Changing a minibinder against a Nocardiaceae acyl-CoA thioesterase

Target sequence: MTLSHRPTRAGSIVTETHVPAYLALELATTAFAEALPDLTGGMFEGEDVVIAHLEASFGRELLVGDVDVDVALRKIGRTSLEIEVTIEQTDHPAGPIRFRFVLVHVVNGRSATIPSELREVLEKLVN

Starting binder, 66 residues: SHFFAGKSITLSIDFADLKPAPGEPPNIIAARFENPETRVVLVLYFRRDPGRPERLVDAVEYELPR

Co-folded model of the target and the binder:
């Protein structure tokens, strides 16, 4: 995947080589949404979950260029999944940026216990 | 970015608390953060579509007036 500037209402490009950290969050939300079916073994789709919580740490701007994006299932609760998106630029000395998403399994718009057969599949995918 | 002022900041977003953004289409929700040291506000805009998780689609920074 490639990280580059795009215009936002937040303003112009700071430098030709640096990308504001909140555009990394934009990339993370896109990568997470695209990875969700494979990450859950085809058992979850977008309508089966909602985002309940996001923690994002911003400490530095990323560089314009290629990035490595990893989406990992970290934990499974009774009704919830914890997914971490890691964005890394191989040549960047400051190391990776991480975003932690908490998803809630929903049935008819309400949180629901993850069924045991689905839990068994998800537990094999926890990284 | 003026909001971060060269510092590491962790943002915590509870999506149940987000509201439709004034002046935006109804499927755009917003999270607002104020840095009390700089008085800069950061607003993150997420798009909600049926059957998909929310995605960040825009951001705004501005300084509060005195």
């Amino acid at each position: 995947m490639t990280l580059s500037h795009r215009p936002t209402r937040a303003g112009s490009i700071v430098t030709e080589t640096h990308v504001p950290a909140y555009l990394a969050l934009e990339l993370a939300t896109t990568a997470f949404a695209e990875a969700l079916p494979d990450l859950t073994g085809g058992m979850f789709e977008g309508e089966d979950v909602v985002i309940a919580h996001l923690e994002a740490s911003f400490g530095r701007e990323l560089l314009v260029g290629d990035v490595d994006v990893d989406v990992a299932l970290r934990k499974i609760g009774r009704t919830s999944l914890e997914i971490e998106v890691t964005i890394e630029q191989t040549d960047h000395p400051a190391g990776p940026i991480r975003f932690r998403f908490v998803l809630v399994h929903v049935v008819n718009g309400r949180s629901a216990t993850i069924p045991s057969e689905l839990r068994e599949v998800l537990e094999k995918l926890v990284n | 970015s003026h909001f971060f002022a060269g510092k590491s900041i962790t943002l915590s977003i509870d999506f149940a608390d987000l509201k439709p953004a004034p002046g935006e289409p109804p499927n755009i929700i917003a999270a607002r953060f104020e840095n009390p040291e700089t008085r800069v506000v950061l607003v993150l805009y997420f798009r909600r579509d049926p059957g998909r998780p929310e995605r960040l689609v825009d951001a705004v920074e501005y300084e509060l007036p005195r």

The site comprises a target strand running through I51 to F58, a helical face from Y22 to A33, and a loop around R9. The binder's first strand pairs with the target strand, while its fourth lies against the helix and loop. All structures and binding effects here are computed, not measured. Each mutant is built on the best design so far, the incumbent, and compared with it.

1. Can the F15M, Y45I mutant out-bind the incumbent? No, it is predicted to fall short. In the loop after the binder's first strand, M15 keeps phenylalanine's packing on target I51 and A52 and its backbone hydrogen bond. On the third strand, I45 rests against target R9, which tyrosine only grazed. Both changes remove an aromatic ring, but the contacts do not explain the loss.

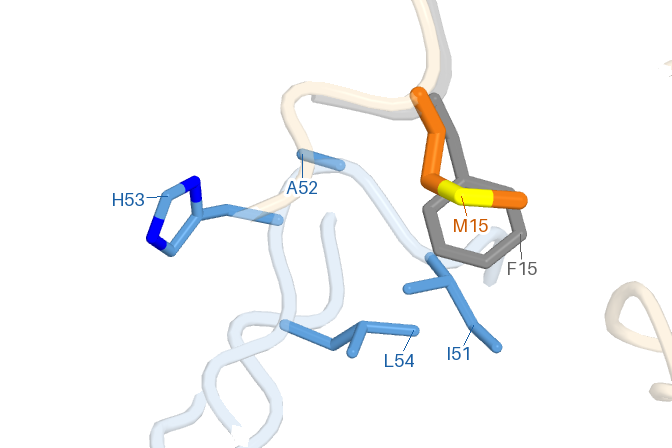
F15M beside target I51, A52, H53 and L54, with the old side chain gray, the new one orange and target residues blue. The close-ups each come from a single predicted structure, whose polar contacts are dashed; the description keeps to bonds found in a majority of the models.

2. Which way do E24L, L42K and F46L shift affinity? Sharply downward in the prediction, with no reliable placement of the binder. Previously, binder E24 forms a salt bridge with target R9, L42 lies against target Y22, and F46 makes no steady contact. Removing the acid or putting a charge on the hydrophobic third strand could each be costly.

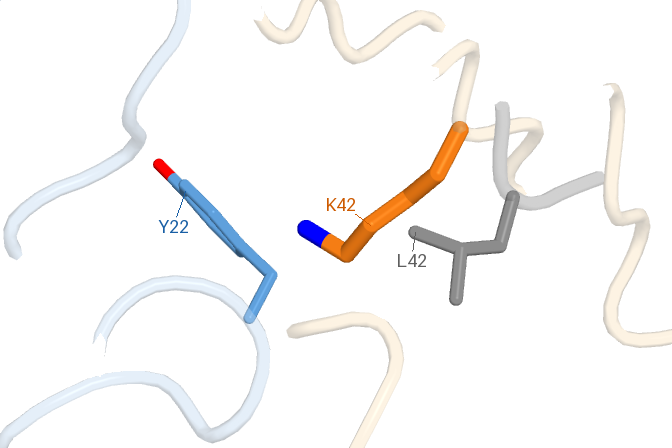
L42K beside target Y22.

3. If we swap in I13F and A59L, does the binder hold on any differently? Yes, its modelled hold weakens. F13 keeps the first strand's hydrogen bonds to target H53 and L54. On the fourth strand, alanine touches only target Y22, whereas L59 also reaches T8 and L23 and bonds to the R9 backbone. The added contacts bring no net benefit, perhaps because one of the larger side chains fits awkwardly.

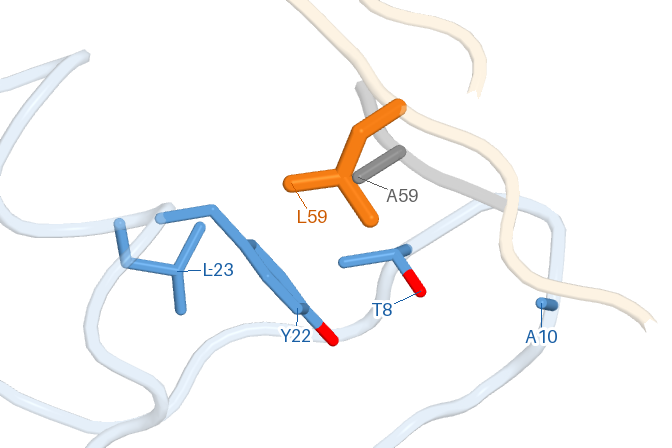
A59L among target T8, A10, Y22 and L23.

4. If I introduce T10V, I13H and L56S, does binding go down? Yes, it is expected to drop. Binder V10 touches target E55 but lacks the hydroxyl for threonine's hydrogen bond to S57. Binder H13 trades its bonds with target H53 and L54 for contacts with I51 and A52, while S56 keeps leucine's partners. Disturbed strand pairing is a plausible cause.

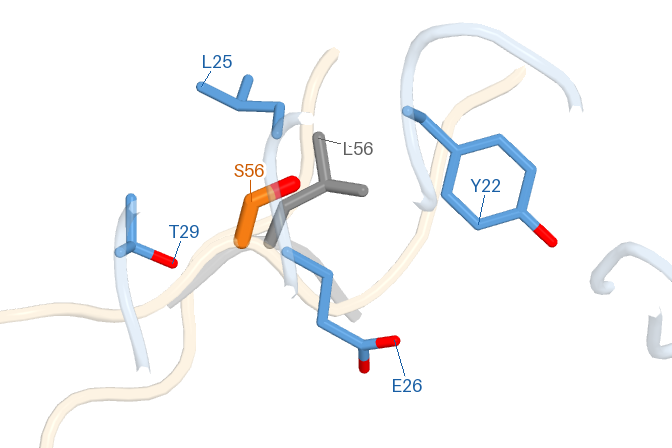
L56S near target Y22, L25, E26 and T29.

5. Can the K7Q, V60Q mutant beat the incumbent? Yes, it is predicted to, and both changes carry forward. Binder loop position 7 still only brushes target F58 and G59, and Q60 lies against target R9 as valine did. Binder E61 gains contact with target A10, but otherwise the contacts offer little explanation.

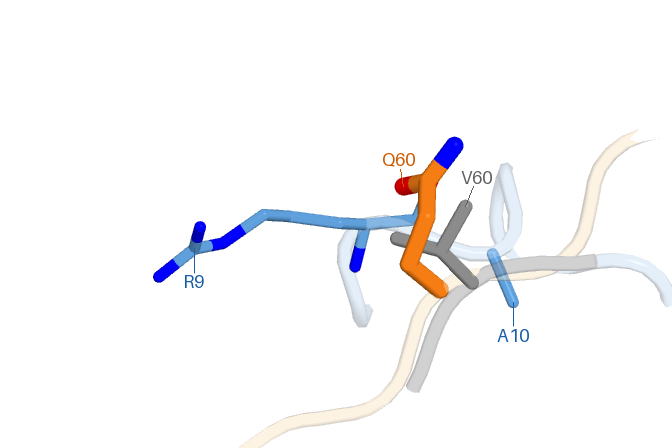
V60Q beside target R9 and A10.

6. In which direction do S8E and Q60L move affinity? Neither; it is likely about unchanged, so the incumbent stays. In the binder's opening loop, E8 settles against target G59, which serine scarcely reaches. L60 takes over glutamine's contact with target R9, suggesting that this position does not need a polar group.

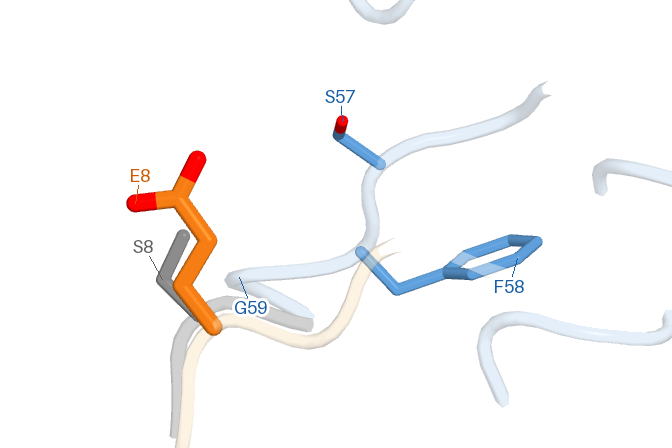
S8E near target S57, F58 and G59.

7. With S12R, R55M and Q60L swapped in, does the binder's hold differ? Yes, it is computed to hold on better, and all three changes stay. On the first strand, R12 forms a salt bridge with target E55, which serine hardly touches. Binder loop residue 55 leaves target A33, packs its methionine on hydrophobic I51 and makes a backbone hydrogen bond to T29. Binder G51 gains a backbone bond to target E47, while L60 only skims target A10. Since Q60L also appears in the preceding tie, positions 12 and 55 are the likelier contributors.

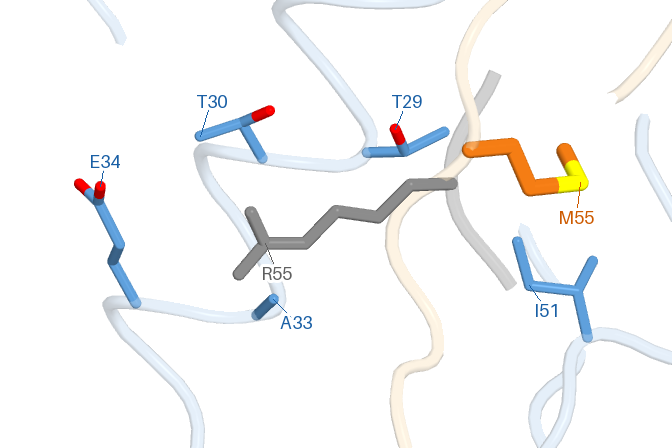
R55M among target T29, T30, A33, E34 and I51.

8. If I introduce F15L, I28Y and D58E, does binding fall? No, it holds roughly steady in the prediction, and the incumbent remains. Binder L15 loses target H53 but keeps I51 and A52. Y28, on the second strand, stays at the fringe of target R9. Binder E58 gives up target T8 yet preserves aspartate's salt bridge and hydrogen bond with R9. Conserving hydrophobicity at 15 and charge at 58 may explain the tolerance.

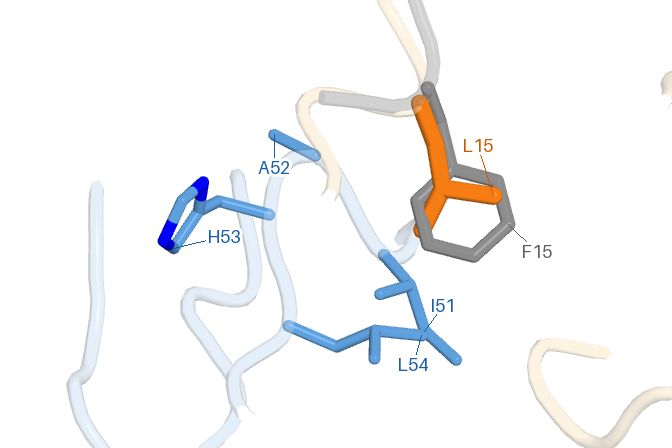
F15L beside target I51, A52, H53 and L54.

9. Can the L11F, Y45Q mutant outdo the incumbent? No, its predicted binding is weaker. Binder F11 keeps leucine's backbone bond to target A56 and its packing on F58. Binder Q45 loses the contact tyrosine now makes with target R9, and binder D58 loses its bond to that arginine's backbone. A looser grip on R9 may be responsible, though the bulkier F11 cannot be cleared.

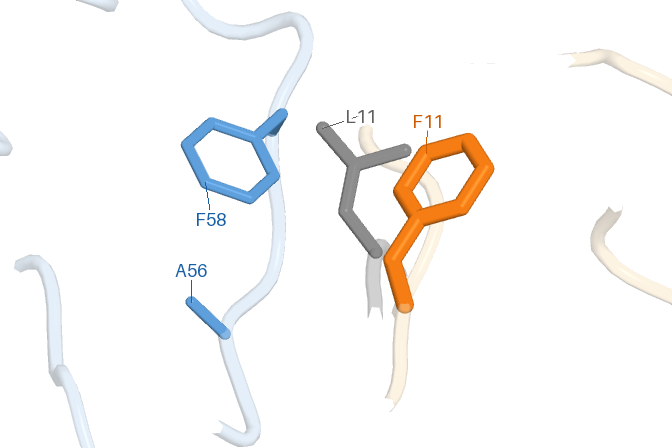
L11F beside target A56 and F58.

10. Which way do L56Q and E63P shift affinity? Upward; it likely rises, and this mutant becomes the incumbent. Both changes lie in the binder's fourth strand. Q56 sits against target E26 as leucine did, and position 63 has no steady target contact before or after. An amide may suit an acidic neighbor better than a hydrocarbon does, but the contacts leave the gain unexplained.

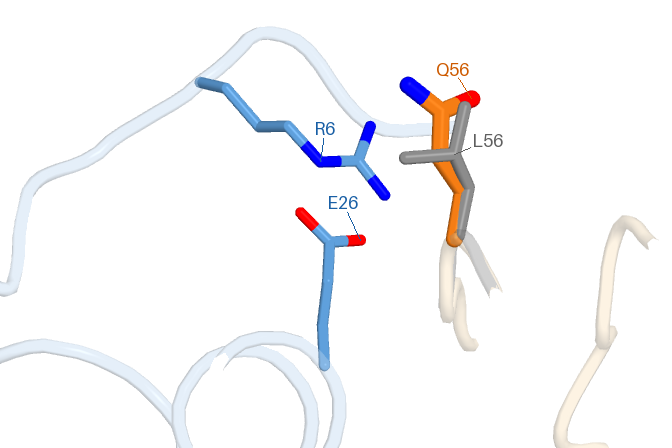
L56Q near target R6 and E26.

11. If we swap in I13F and A59S, does the hold change? Yes, the model has it loosening. Binder F13 again retains isoleucine's contacts with target H53 and L54, and S59 stays against target Y22. I13F has now appeared in two weaker mutants, which casts suspicion on the ring, although position 59 changes in both too.

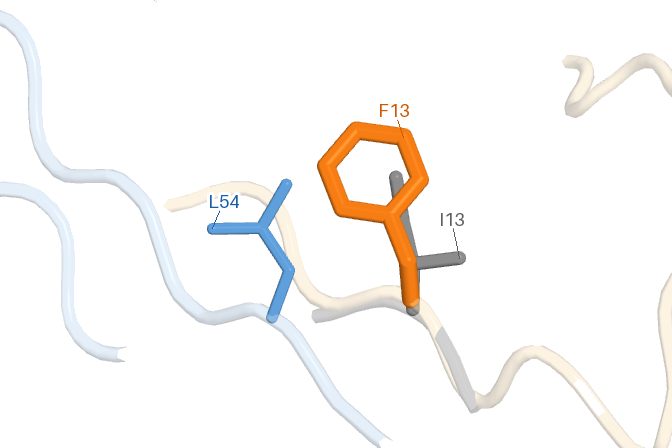
I13F beside target L54.

12. If I introduce I9L, G51D and A59D, does binding go down? Yes, a drop is predicted. Binder L9 keeps the backbone pairing with target F58. Binder D51 loses glycine's backbone bond to target E47, possibly because the loop needs glycine's flexibility or because the acids repel. Binder D59 adds hydrogen bonds to target T8, A10 and Y22, but these may not repay the cost of placing a charge against Y22 and L23.

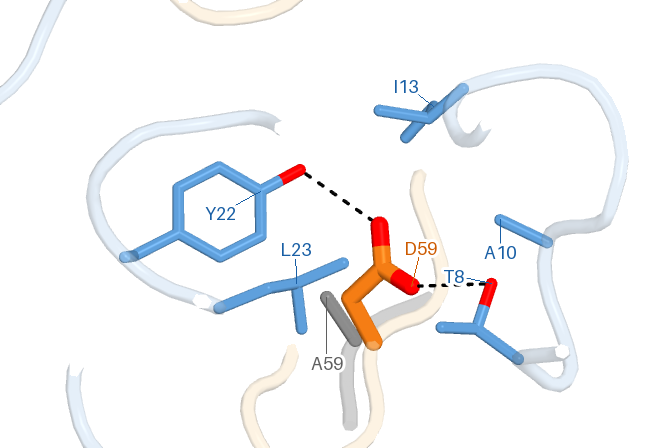
A59D among target T8, A10, I13, Y22 and L23.

13. Can the F15V, I28E, P53I mutant out-bind the incumbent? No, it is expected to fall short. Binder V15 keeps target I51 and gains L54, but stops packing on A52 and H53. Binder E28 gains a salt bridge with target R9, and I53 adds target A33 to proline's partners, F32, G46 and V49. Shrinking residue 15 or losing proline's loop rigidity may outweigh these additions.

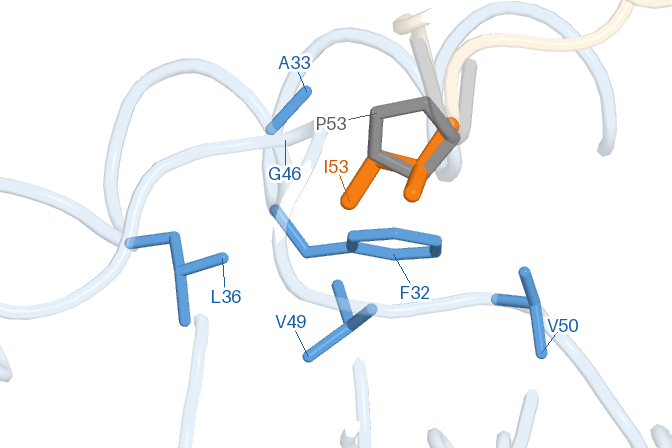
P53I among target F32, A33, L36, G46, V49 and V50.

14. In which direction do P36E and E54P move affinity? Steeply downward, by the computation. Binder loop position 36 has no steady target contact with either residue. Binder E54 lies against target T29 and A33, whereas P54 only grazes T29, and neighboring P53 loses target G46. Consecutive prolines could distort this loop, though removing P36 might also unsettle the fold.

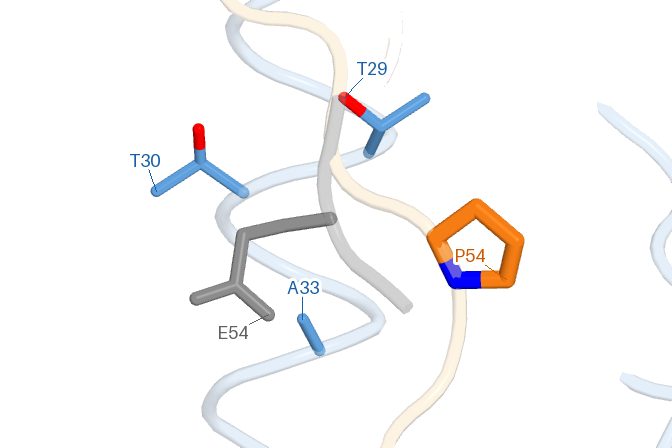
E54P near target T29, T30 and A33.

15. With F15P and P53F swapped in, does the binder hold on differently? Yes, its predicted hold is far weaker, and no dependable bound arrangement emerges. Binder F15 previously bonds to the backbone of target A52, and proline has no amide hydrogen to donate. A large ring might also crowd binder P53's place against target F32, G46 and V49. Both explanations remain conjecture.

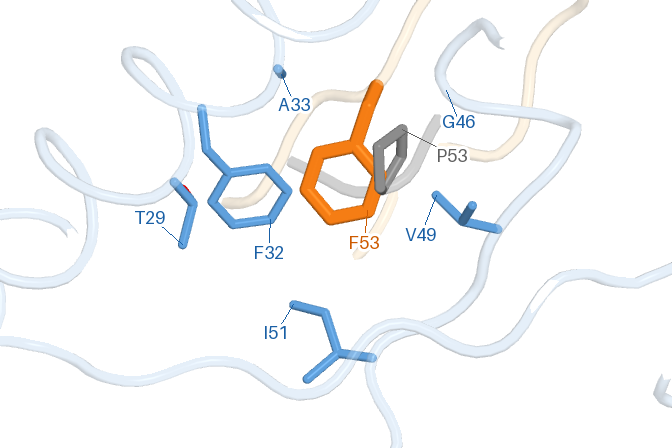
P53F near target T29, F32, A33, G46, V49 and I51.

16. If I introduce I13D and D58N, does binding fall? Yes, it drops heavily in the prediction. Binder D13 loses the hydrogen bonds to target H53 and L54 and the hydrophobic packing on L54. Neutral N58 bonds to target R6 but forfeits the salt bridge and hydrogen bond with R9. Two separate attachment points weaken together, so neither can take all the blame.

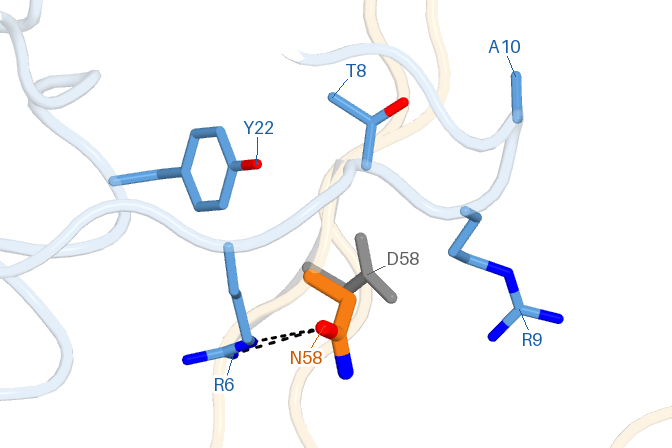
D58N among target R6, T8, R9, A10 and Y22.

17. Can the S8K, R12S, M55R mutant beat the incumbent? No, it is predicted to bind less well. Binder K8 gains packing on target G59. Binder S12 bonds to target H53 but loses the E55 salt bridge, while R55 loses target I51 and the bond to T29. This supports the value of R12 and M55 as a pair, without separating them or excluding an effect of K8.

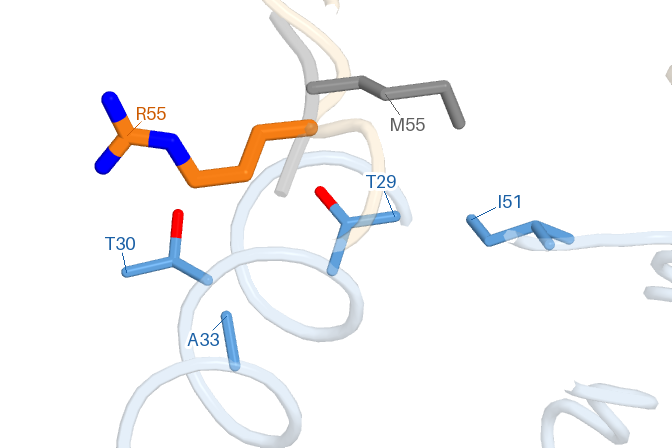
M55R near target T29, T30, A33 and I51.

The best design overall is mutant 10, which carries K7Q, S12R, R55M, L56Q, V60L and E63P. It has a confidently modelled interface and is predicted to bind far better than the start.

Final sequence: SHFFAGQSITLRIDFADLKPAPGEPPNIIAARFENPETRVVLVLYFRRDPGRPEMQVDALEYPLPR

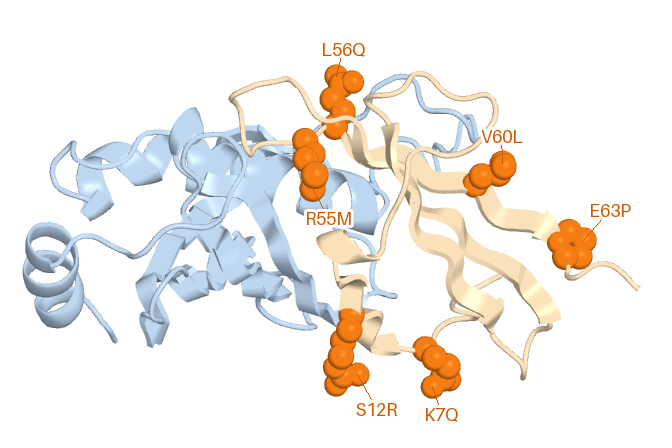
The final complex, with the target pale blue, the binder pale orange and side chains that differ from the start as orange spheres.

Along the target's strand, the predictions favor unbroken backbone pairing from binder positions 9, 11, 13 and 15 to target F58, A56, L54 and A52. The preferred side chains are aliphatic at 11 and 13, phenylalanine or perhaps leucine at 15, threonine at 10 facing target S57, and arginine at 12 facing target E55.

Around target R9, they favor acids at binder 24 and 58, with tyrosine at 45. Along the helix and its neighboring patch, they favor binder G51 by target E47, P53 on F32, E54 on T29 and A33, M55 on I51, Q56 by E26, and a small A59 on Y22.

The predictions argue against proline at binder 15 or 54, a charge at 13, a large ring at 53, and removing the acids facing target R9. These warnings come from combined changes, so each is provisional. Extra contacts alone are a poor guide, since several mutants gain them and still lose predicted affinity.